Antibody variants against a helix-turn-helix regulator

The target is a helix-turn-helix transcriptional regulator from Bacillaceae. Its site combines a helical surface, where arginines lie among hydrophobic side chains, with an acidic loop near the amino terminus.

Here is the target sequence: MQEIEFQLRGKVIRLARLMKNCRPRDFAKMASVDADYLSKIEREVRSMSRLNEIRLLRALRELGVTDAQLAALQIIVEHDEGKFDE

And here is our starting antibody Fv: VH: QVQLQQSGPRLVRPSQTLSLTCAISGDSVNNDDVYWSWIRQSPSRGLEWLGRTLYSGLQYNDYAVSVKSRITVNPDTSRNQFTLQLNSVTPEDTALYYCARELLRLTVFLSTYLDYWGQGTLVTVSS VL: QSALTQPASVSGSPGQSITISCTGTSSNIGGTNSVNWYQQHPDKAPKVLLYEVSKRPSGVSSRFSGSKSGNTASLTISGLQAEDQADYHCSSLDFKSYIVFGGGTKLTVL

Predicted starting complex, target first:
Amino acid sequence: MQEIEFQLRGKVIRLARLMKNCRPRDFAKMASVDADYLSKIEREVRSMSRLNEIRLLRALRELGVTDAQLAALQIIVEHDEGKFDE
Amino acid sequence: QVQLQQSGPRLVRPSQTLSLTCAISGDSVNNDDVYWSWIRQSPSRGLEWLGRTLYSGLQYNDYAVSVKSRITVNPDTSRNQFTLQLNSVTPEDTALYYCARELLRLTVFLSTYLDYWGQGTLVTVSS
Amino acid sequence: QSALTQPASVSGSPGQSITISCTGTSSNIGGTNSVNWYQQHPDKAPKVLLYEVSKRPSGVSSRFSGSKSGNTASLTISGLQAEDQADYHCSSLDFKSYIVFGGGTKLTVL
Repeated sequence: MQEIEFQLRGKVIRLARLMKNCRPRDFAKMASVDADYLSKIEREVRSMSRLNEIRLLRALRELGVTDAQLAALQIIVEHDEGKFDE
Repeated sequence: QVQLQQSGPRLVRPSQTLSLTCAISGDSVNNDDVYWSWIRQSPSRGLEWLGRTLYSGLQYNDYAVSVKSRITVNPDTSRNQFTLQLNSVTPEDTALYYCARELLRLTVFLSTYLDYWGQGTLVTVSS
Repeated sequence: QSALTQPASVSGSPGQSITISCTGTSSNIGGTNSVNWYQQHPDKAPKVLLYEVSKRPSGVSSRFSGSKSGNTASLTISGLQAEDQADYHCSSLDFKSYIVFGGGTKLTVL
């Protein structure tokens, strides 16, 4: 059976950062991204480049966010938006 | 098919710089879906990941903490190869050195594995 | 010492199943699906056997399977064959050290 794969969501990044009580400014510094850029990514009004997606995932791991936690948050966000109703 | 061919000197004196080259065929060093990585193997420490480069217009490198102060990995787009430099070597750097392609999978997770390896170069550090 | 702990050696007879363990921490095996296994025959480069815990690249026999529980990953080889005699290395993404390896396991086929 093929594993279901999700693409990383900005809403998931925000929730993961909040779960670790990390301020947006501090997280942007950890990921080496601009704080205004991070705000736009988390609100999903701007898309992530591949390199910035790598930077943000590394920063989440440095905060201690596990793959299981990311998967759980992704499912919660998708369910909240009604995507499992189809 | 991807092939990695290594070259470089096999004997290096202590305090000097170890330099190795890995030539790539069947892929490009500027493929931004992969890292290009160096690994070494010794009887006492087993396999040890040393560092990698991702080239996507800019060079993005990660290095193992144990060698971070001494290591440089560089892509060479004109020759489709990448290099390892390890400065200030000691006999503890004696090892079989491999280059490898580190395939990057990016979904909700960041995942990598080493899917193609060079033939290996035994480097002895001895006076 | 190696960041991931493997037994130094295991042995089995043809046709048997064997399991090789690889134990790390919550900052590597316990926290990521980026856990891989490599097979290495004498005087050869390692070859990827499994990636993302249990996935097999094309051309790798279904006799090789993988799993993890907590901080321990496992490689299982069923229907053991003489050509399976090799060194087996686990690796994991590590939250601070990028990629870490186990010390390796020598499998002897009796």

Nothing here is measured: the complexes are modelled, and every outcome is computed from them. Numbering is sequential along each chain. Antibody residues are labelled heavy or light, and all others belong to the target.

We begin in CDR-H3 with heavy Leu104 to Ile, where the leucine rests against target Ile54. The variant outperforms the start in silico and becomes the incumbent, the design we edit and compare against until another beats it. Isoleucine keeps that contact and adds a backbone hydrogen bond to target Arg50. Packing also appears at target Leu51, Arg55 and Leu57, so the heavy chain may settle more snugly.

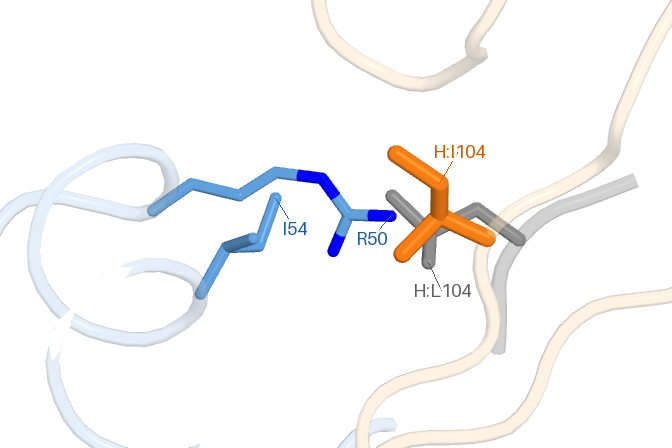
Heavy Leu104 to Ile beside target Arg50 and Ile54, with the old side chain gray, the new one orange and target residues blue. Dashes in these pictures mark polar contacts in a single prediction; the text follows the consensus of the predictions, so the two can differ.

The next step combines heavy Thr107 to Asn, heavy Phe109 to Arg and light Phe95 to Leu. The threonine grazes the amino-terminal loop, the heavy phenylalanine meets target Asp67 and Ala71, and the light one covers target Arg61 and Gly64 through Thr66. The combination is predicted to be severely damaging. No reliable complex emerges, and we cannot single out an edit.

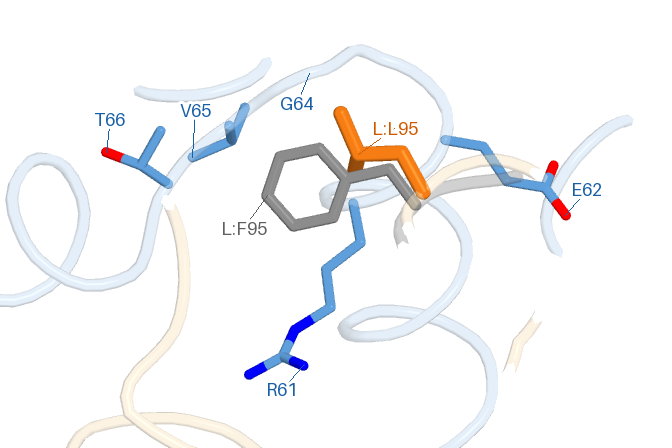
Light Phe95 to Leu, laid onto the incumbent's pose, near target Arg61, Gly64 and Thr66.

Now take heavy Phe109 to Asn alone, replacing the ring against target Asp67 and Ala71. This underperforms in silico. Asparagine retains only the aspartate contact, and light Thr32 loses a hydrogen bond to target Arg61. A small polar group probably covers this patch less well.

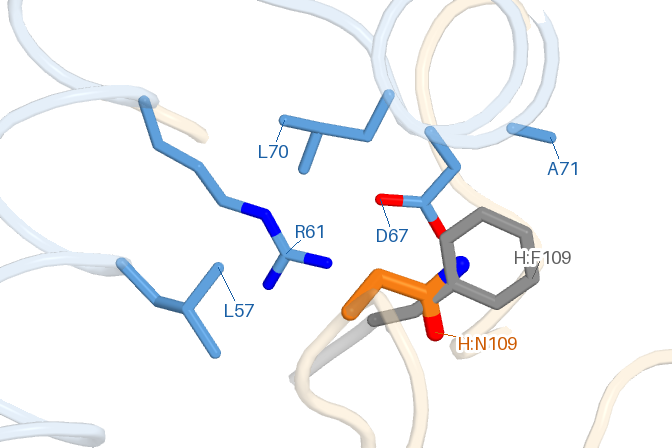
Heavy Phe109 to Asn near target Asp67, Leu70 and Ala71.

Heavy Leu106 to Glu comes with heavy Thr107 to Met and heavy Phe109 to Arg. The leucine lies against target Arg50, Glu53 and Ile54, and the other two sit as before. The variant underperforms badly in silico, with no dependable placement. Putting an acid beside target Glu53 could contribute, though that edit is not isolated.

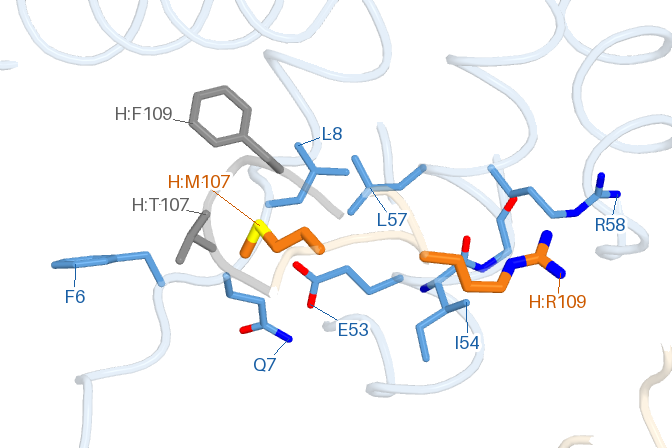
Heavy Thr107 to Met and heavy Phe109 to Arg, laid onto the incumbent's pose, with target Phe6, Leu8 and Glu53.

Consider heavy Thr107 to Val, where threonine brushes target Phe6, Gln7, Leu8 and Glu53. The edit is predicted to be damaging. Valine gains a backbone hydrogen bond with target Leu8, but packing elsewhere on target Ala71 and Val65 disappears, perhaps because the antibody shifts.

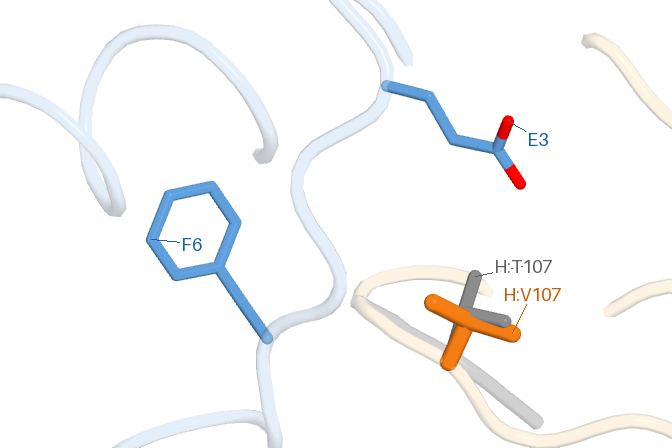
Heavy Thr107 to Val with target Glu3 and Phe6.

In CDR-H2, heavy Ser56 to Trp enlarges a residue with no lasting target contact. In silico, it underperforms. Tryptophan reaches target Leu51, but heavy Leu54 loses that same partner, and light Thr32 lets go of target Arg61. The ring seems to displace existing packing.

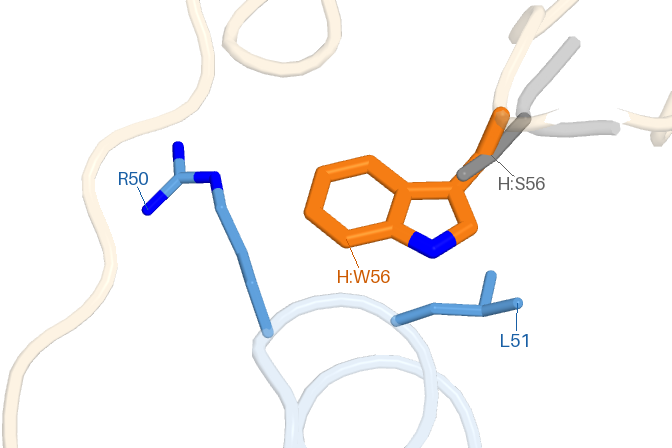
Heavy Ser56 to Trp near target Arg50 and Leu51.

Heavy Val108 to Asp changes a side chain nestled against target Leu70 and Gln74. The predicted damage is large, and the complex cannot be modelled with confidence. A likely reason is the cost of stripping water from a charge beside a hydrophobic leucine.

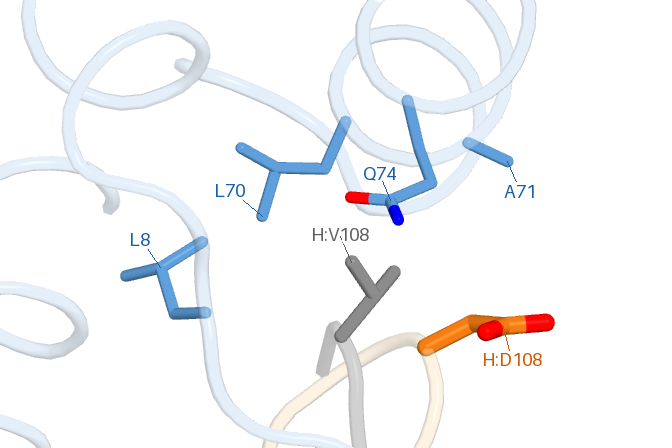
Heavy Val108 to Asp, laid onto the incumbent's pose, among target Leu8, Leu70 and Gln74.

Over in CDR-L3, light Phe95 to Arg replaces the ring lying across target Arg61, Gly64, Val65 and Thr66. This is predicted to be advantageous and joins the incumbent. Arginine contacts target Arg61, Glu62 and Gly64, and hydrogen bonds to the backbone of target Glu62 and Leu63. A helix ends here, and its exposed carbonyls plausibly welcome a polar donor.

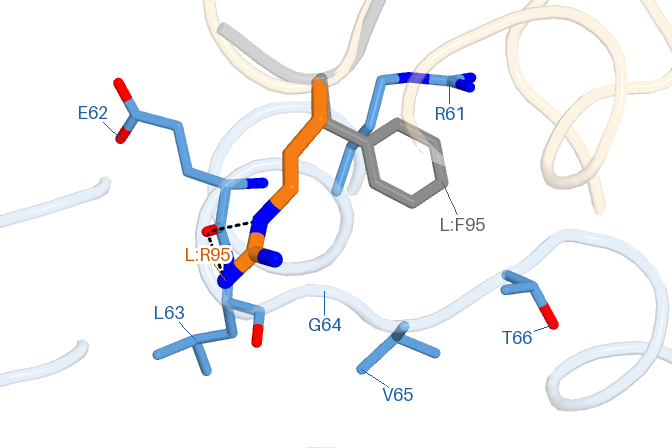
Light Phe95 to Arg alongside target Arg61 through Thr66.

Another step joins heavy Asp32 to Glu, heavy Ile104 to Leu and light Thr32 to Gln. The aspartate skims target Arg50, the isoleucine engages target Arg50 and Ile54, and the threonine hydrogen bonds to target Arg61 and Asp67. Together they outperform the incumbent in silico, and all carry forward, undoing our first edit. Glutamate's backbone bonds to target Arg50, leucine keeps isoleucine's contacts, and glutamine both bonds to and leans on target Arg61, giving up target Asp67. Heavy Tyr35 and light Ser97 also pick up target Arg58. Fuller engagement of the arginines may explain the gain, but no single edit can claim it.

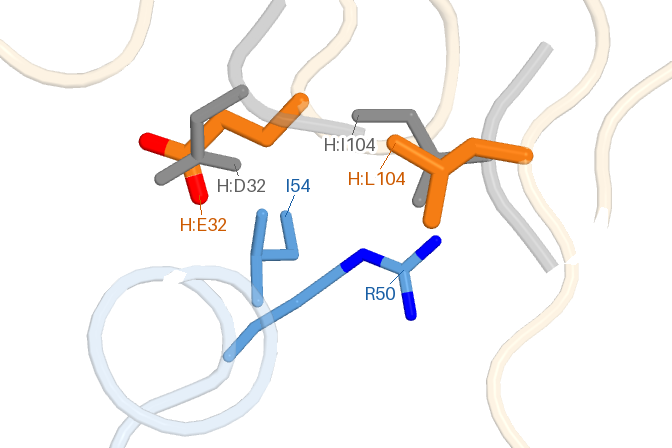
Heavy Ile104 to Leu and heavy Asp32 to Glu with target Arg50 and Ile54.

Light Arg95 to Gly removes the side chain that now bonds to the backbone of target Glu62. It underperforms in silico. Glycine hardly reaches target Arg61 and Glu62, and its flexibility may also loosen the loop.

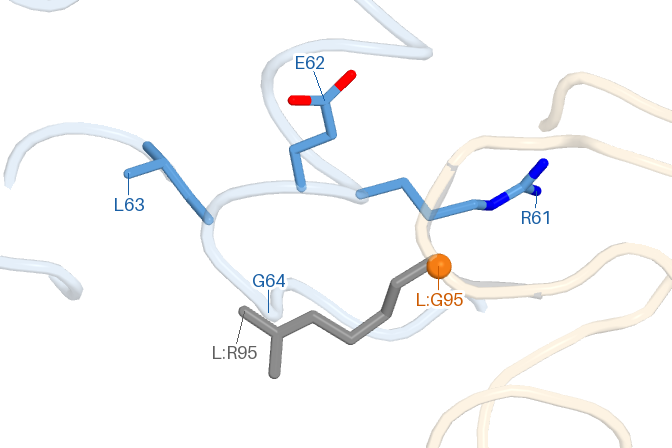
Light Arg95 to Gly near target Arg61 and Glu62.

Next come heavy Leu106 to His, heavy Phe109 to Arg and light Ser97 to Trp. The leucine touches target Arg50, Glu53 and Ile54, the phenylalanine target Asp67, and the serine target Arg58 and Arg61. Severe damage is predicted, with no trustworthy pose. Every set containing heavy Arg109 has fared this way, which makes it a suspect, although it never appears alone.

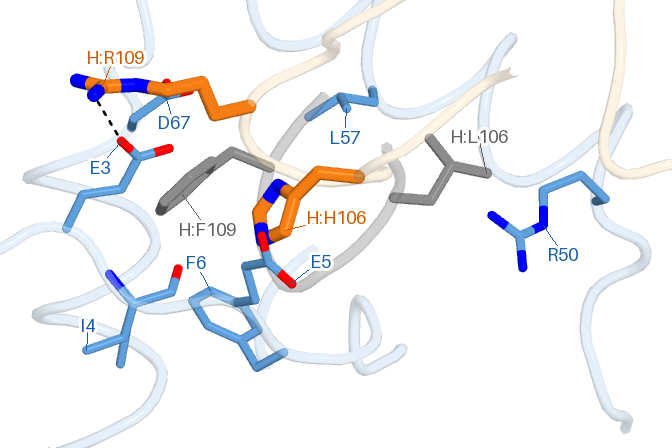
Heavy Leu106 to His and heavy Phe109 to Arg with target Arg50, Leu57 and Asp67.

We then group heavy Leu110 to Gly, light Asp94 to Asn and light Tyr98 to Phe. The leucine sits on target Ile54, Leu57 and Arg58, while the light residues just graze target Arg61 and Arg58, respectively. This set greatly underperforms in silico and yields no convincing complex. Losing the leucine's packing is a plausible, unproven cause.

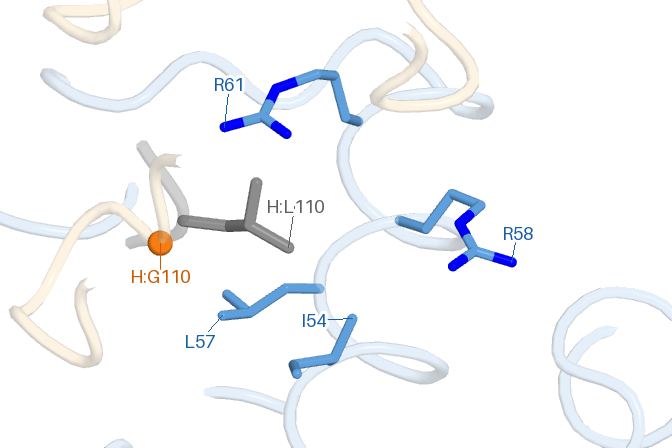
Heavy Leu110 to Gly with target Ile54, Leu57, Arg58 and Arg61.

In CDR-L1, light Gly31 to Pro alters a residue that shares a backbone hydrogen bond with target Asp67. It is predicted to be highly damaging. The bond survives and proline meets target Thr66, while heavy Leu110 slips off target Arg58. These contacts do not explain so large a drop, though proline's rigidity might.

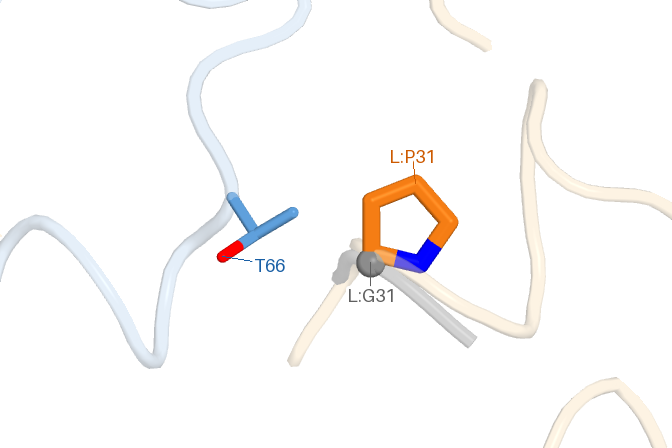
Light Gly31 to Pro beside target Thr66.

Heavy Leu58 to Glu puts a charge at a CDR-H2 position with no consistent target partner. The edit is predicted to be tolerated, about level with the incumbent, which stays. Glutamate touches target Leu51 and forms a salt bridge with target Arg55, while heavy Tyr60 replaces heavy Tyr35 in bonding to target Arg58. The bridge may only repay the cost of shedding water.

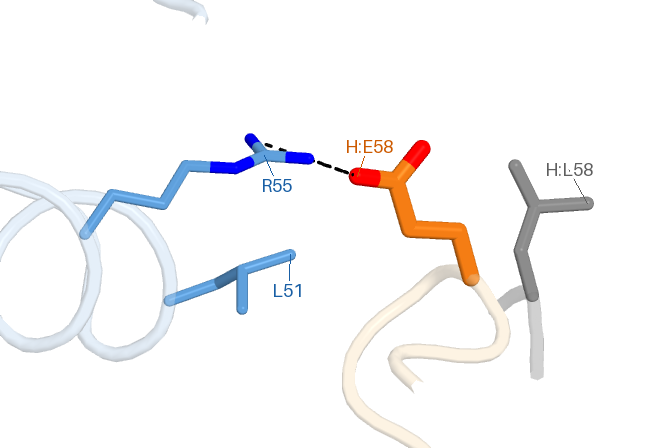
Heavy Leu58 to Glu near target Leu51 and Arg55.

Now we combine light Asn33 to Arg, light Lys55 to Asn and light Ser97 to Gln. The asparagine holds target Asp67, the lysine pairs with target Glu3, and the serine meets target Arg58 and Arg61. In silico the variant underperforms by a wide margin, and its placement is uncertain. Lost charge pairing and added bulk could both matter.

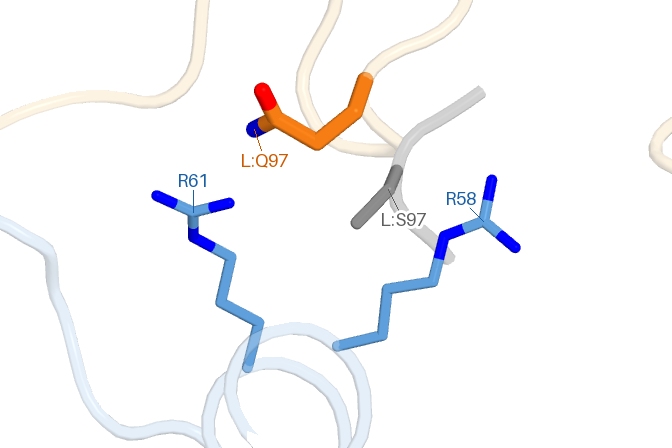
Light Ser97 to Gln with target Arg58 and Arg61.

Light Arg95 to His revisits the side chain bonded to the backbone of target Glu62. The predicted effect is neutral, so arginine remains. Histidine scarcely contacts target Arg61 and Glu62, much like glycine, so contacts alone cannot explain why it holds up. A sizeable polar residue may matter more than that particular bond.

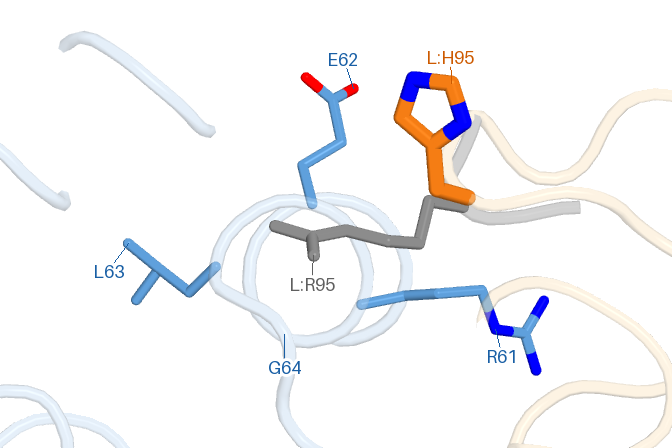
Light Arg95 to His near target Arg61 and Glu62.

Heavy Leu110 to Phe enlarges the residue seated on target Ile54, Leu57 and Arg58, whose backbone bonds to target Arg61. This is predicted to be very damaging. The ring keeps the hydrophobic partners but loses both arginines, suggesting that shape matters here as well as hydrophobicity.

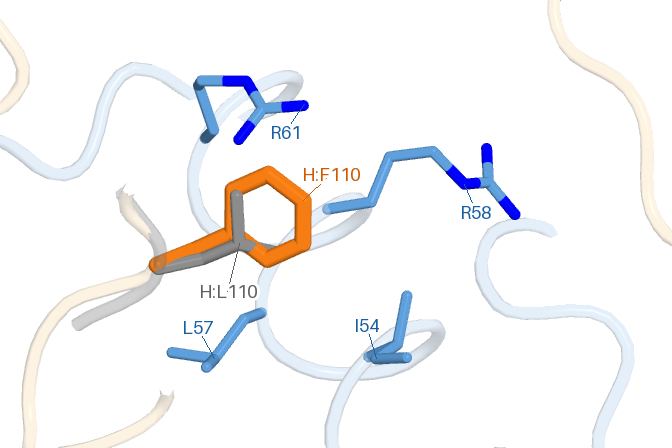
Heavy Leu110 to Phe with target Ile54, Leu57, Arg58 and Arg61.

The best design overall therefore comes from the ninth step. It carries heavy Asp32 to Glu, light Thr32 to Gln and light Phe95 to Arg, and it far outperforms the start in silico, with a confidently modelled interface.

Here is its sequence: VH: QVQLQQSGPRLVRPSQTLSLTCAISGDSVNNEDVYWSWIRQSPSRGLEWLGRTLYSGLQYNDYAVSVKSRITVNPDTSRNQFTLQLNSVTPEDTALYYCARELLRLTVFLSTYLDYWGQGTLVTVSS VL: QSALTQPASVSGSPGQSITISCTGTSSNIGGQNSVNWYQQHPDKAPKVLLYEVSKRPSGVSSRFSGSKSGNTASLTISGLQAEDQADYHCSSLDRKSYIVFGGGTKLTVL

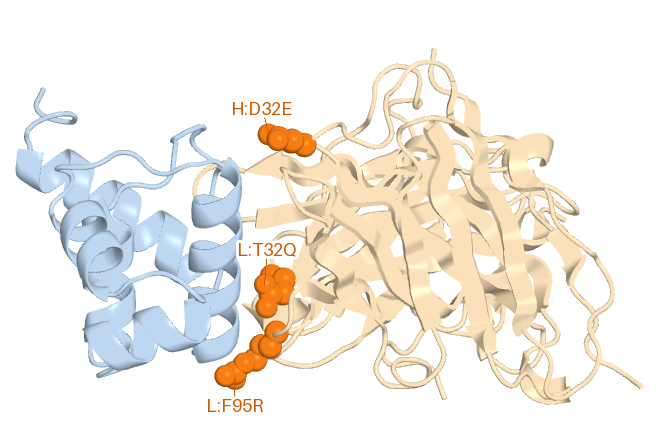
The whole final complex, with the target pale blue, the antibody pale orange and side chains that differ from the start as orange spheres.

So what does this target want? The predictions favor a hydrophobic CDR-H3, with heavy Leu104, Leu106 and Leu110 around target Ile54, heavy Val108 against target Leu70, and heavy Phe109 over target Asp67. Isoleucine also serves at heavy 104, while threonine is preferred to valine at heavy 107.

Around that core, they favor polar partners: arginine or histidine at light 95, light Gln32 and Ser97 at target Arg61, and light Gly31 backbone-bonded to target Asp67. Salt bridges join heavy Asp33 to target Arg50 and light Lys55 to target Glu3, though neither is tested alone. They argue against an acid at heavy 108, a small polar residue at heavy 109, aromatic bulk at heavy 56 or 110, proline at light 31 and glycine at light 95.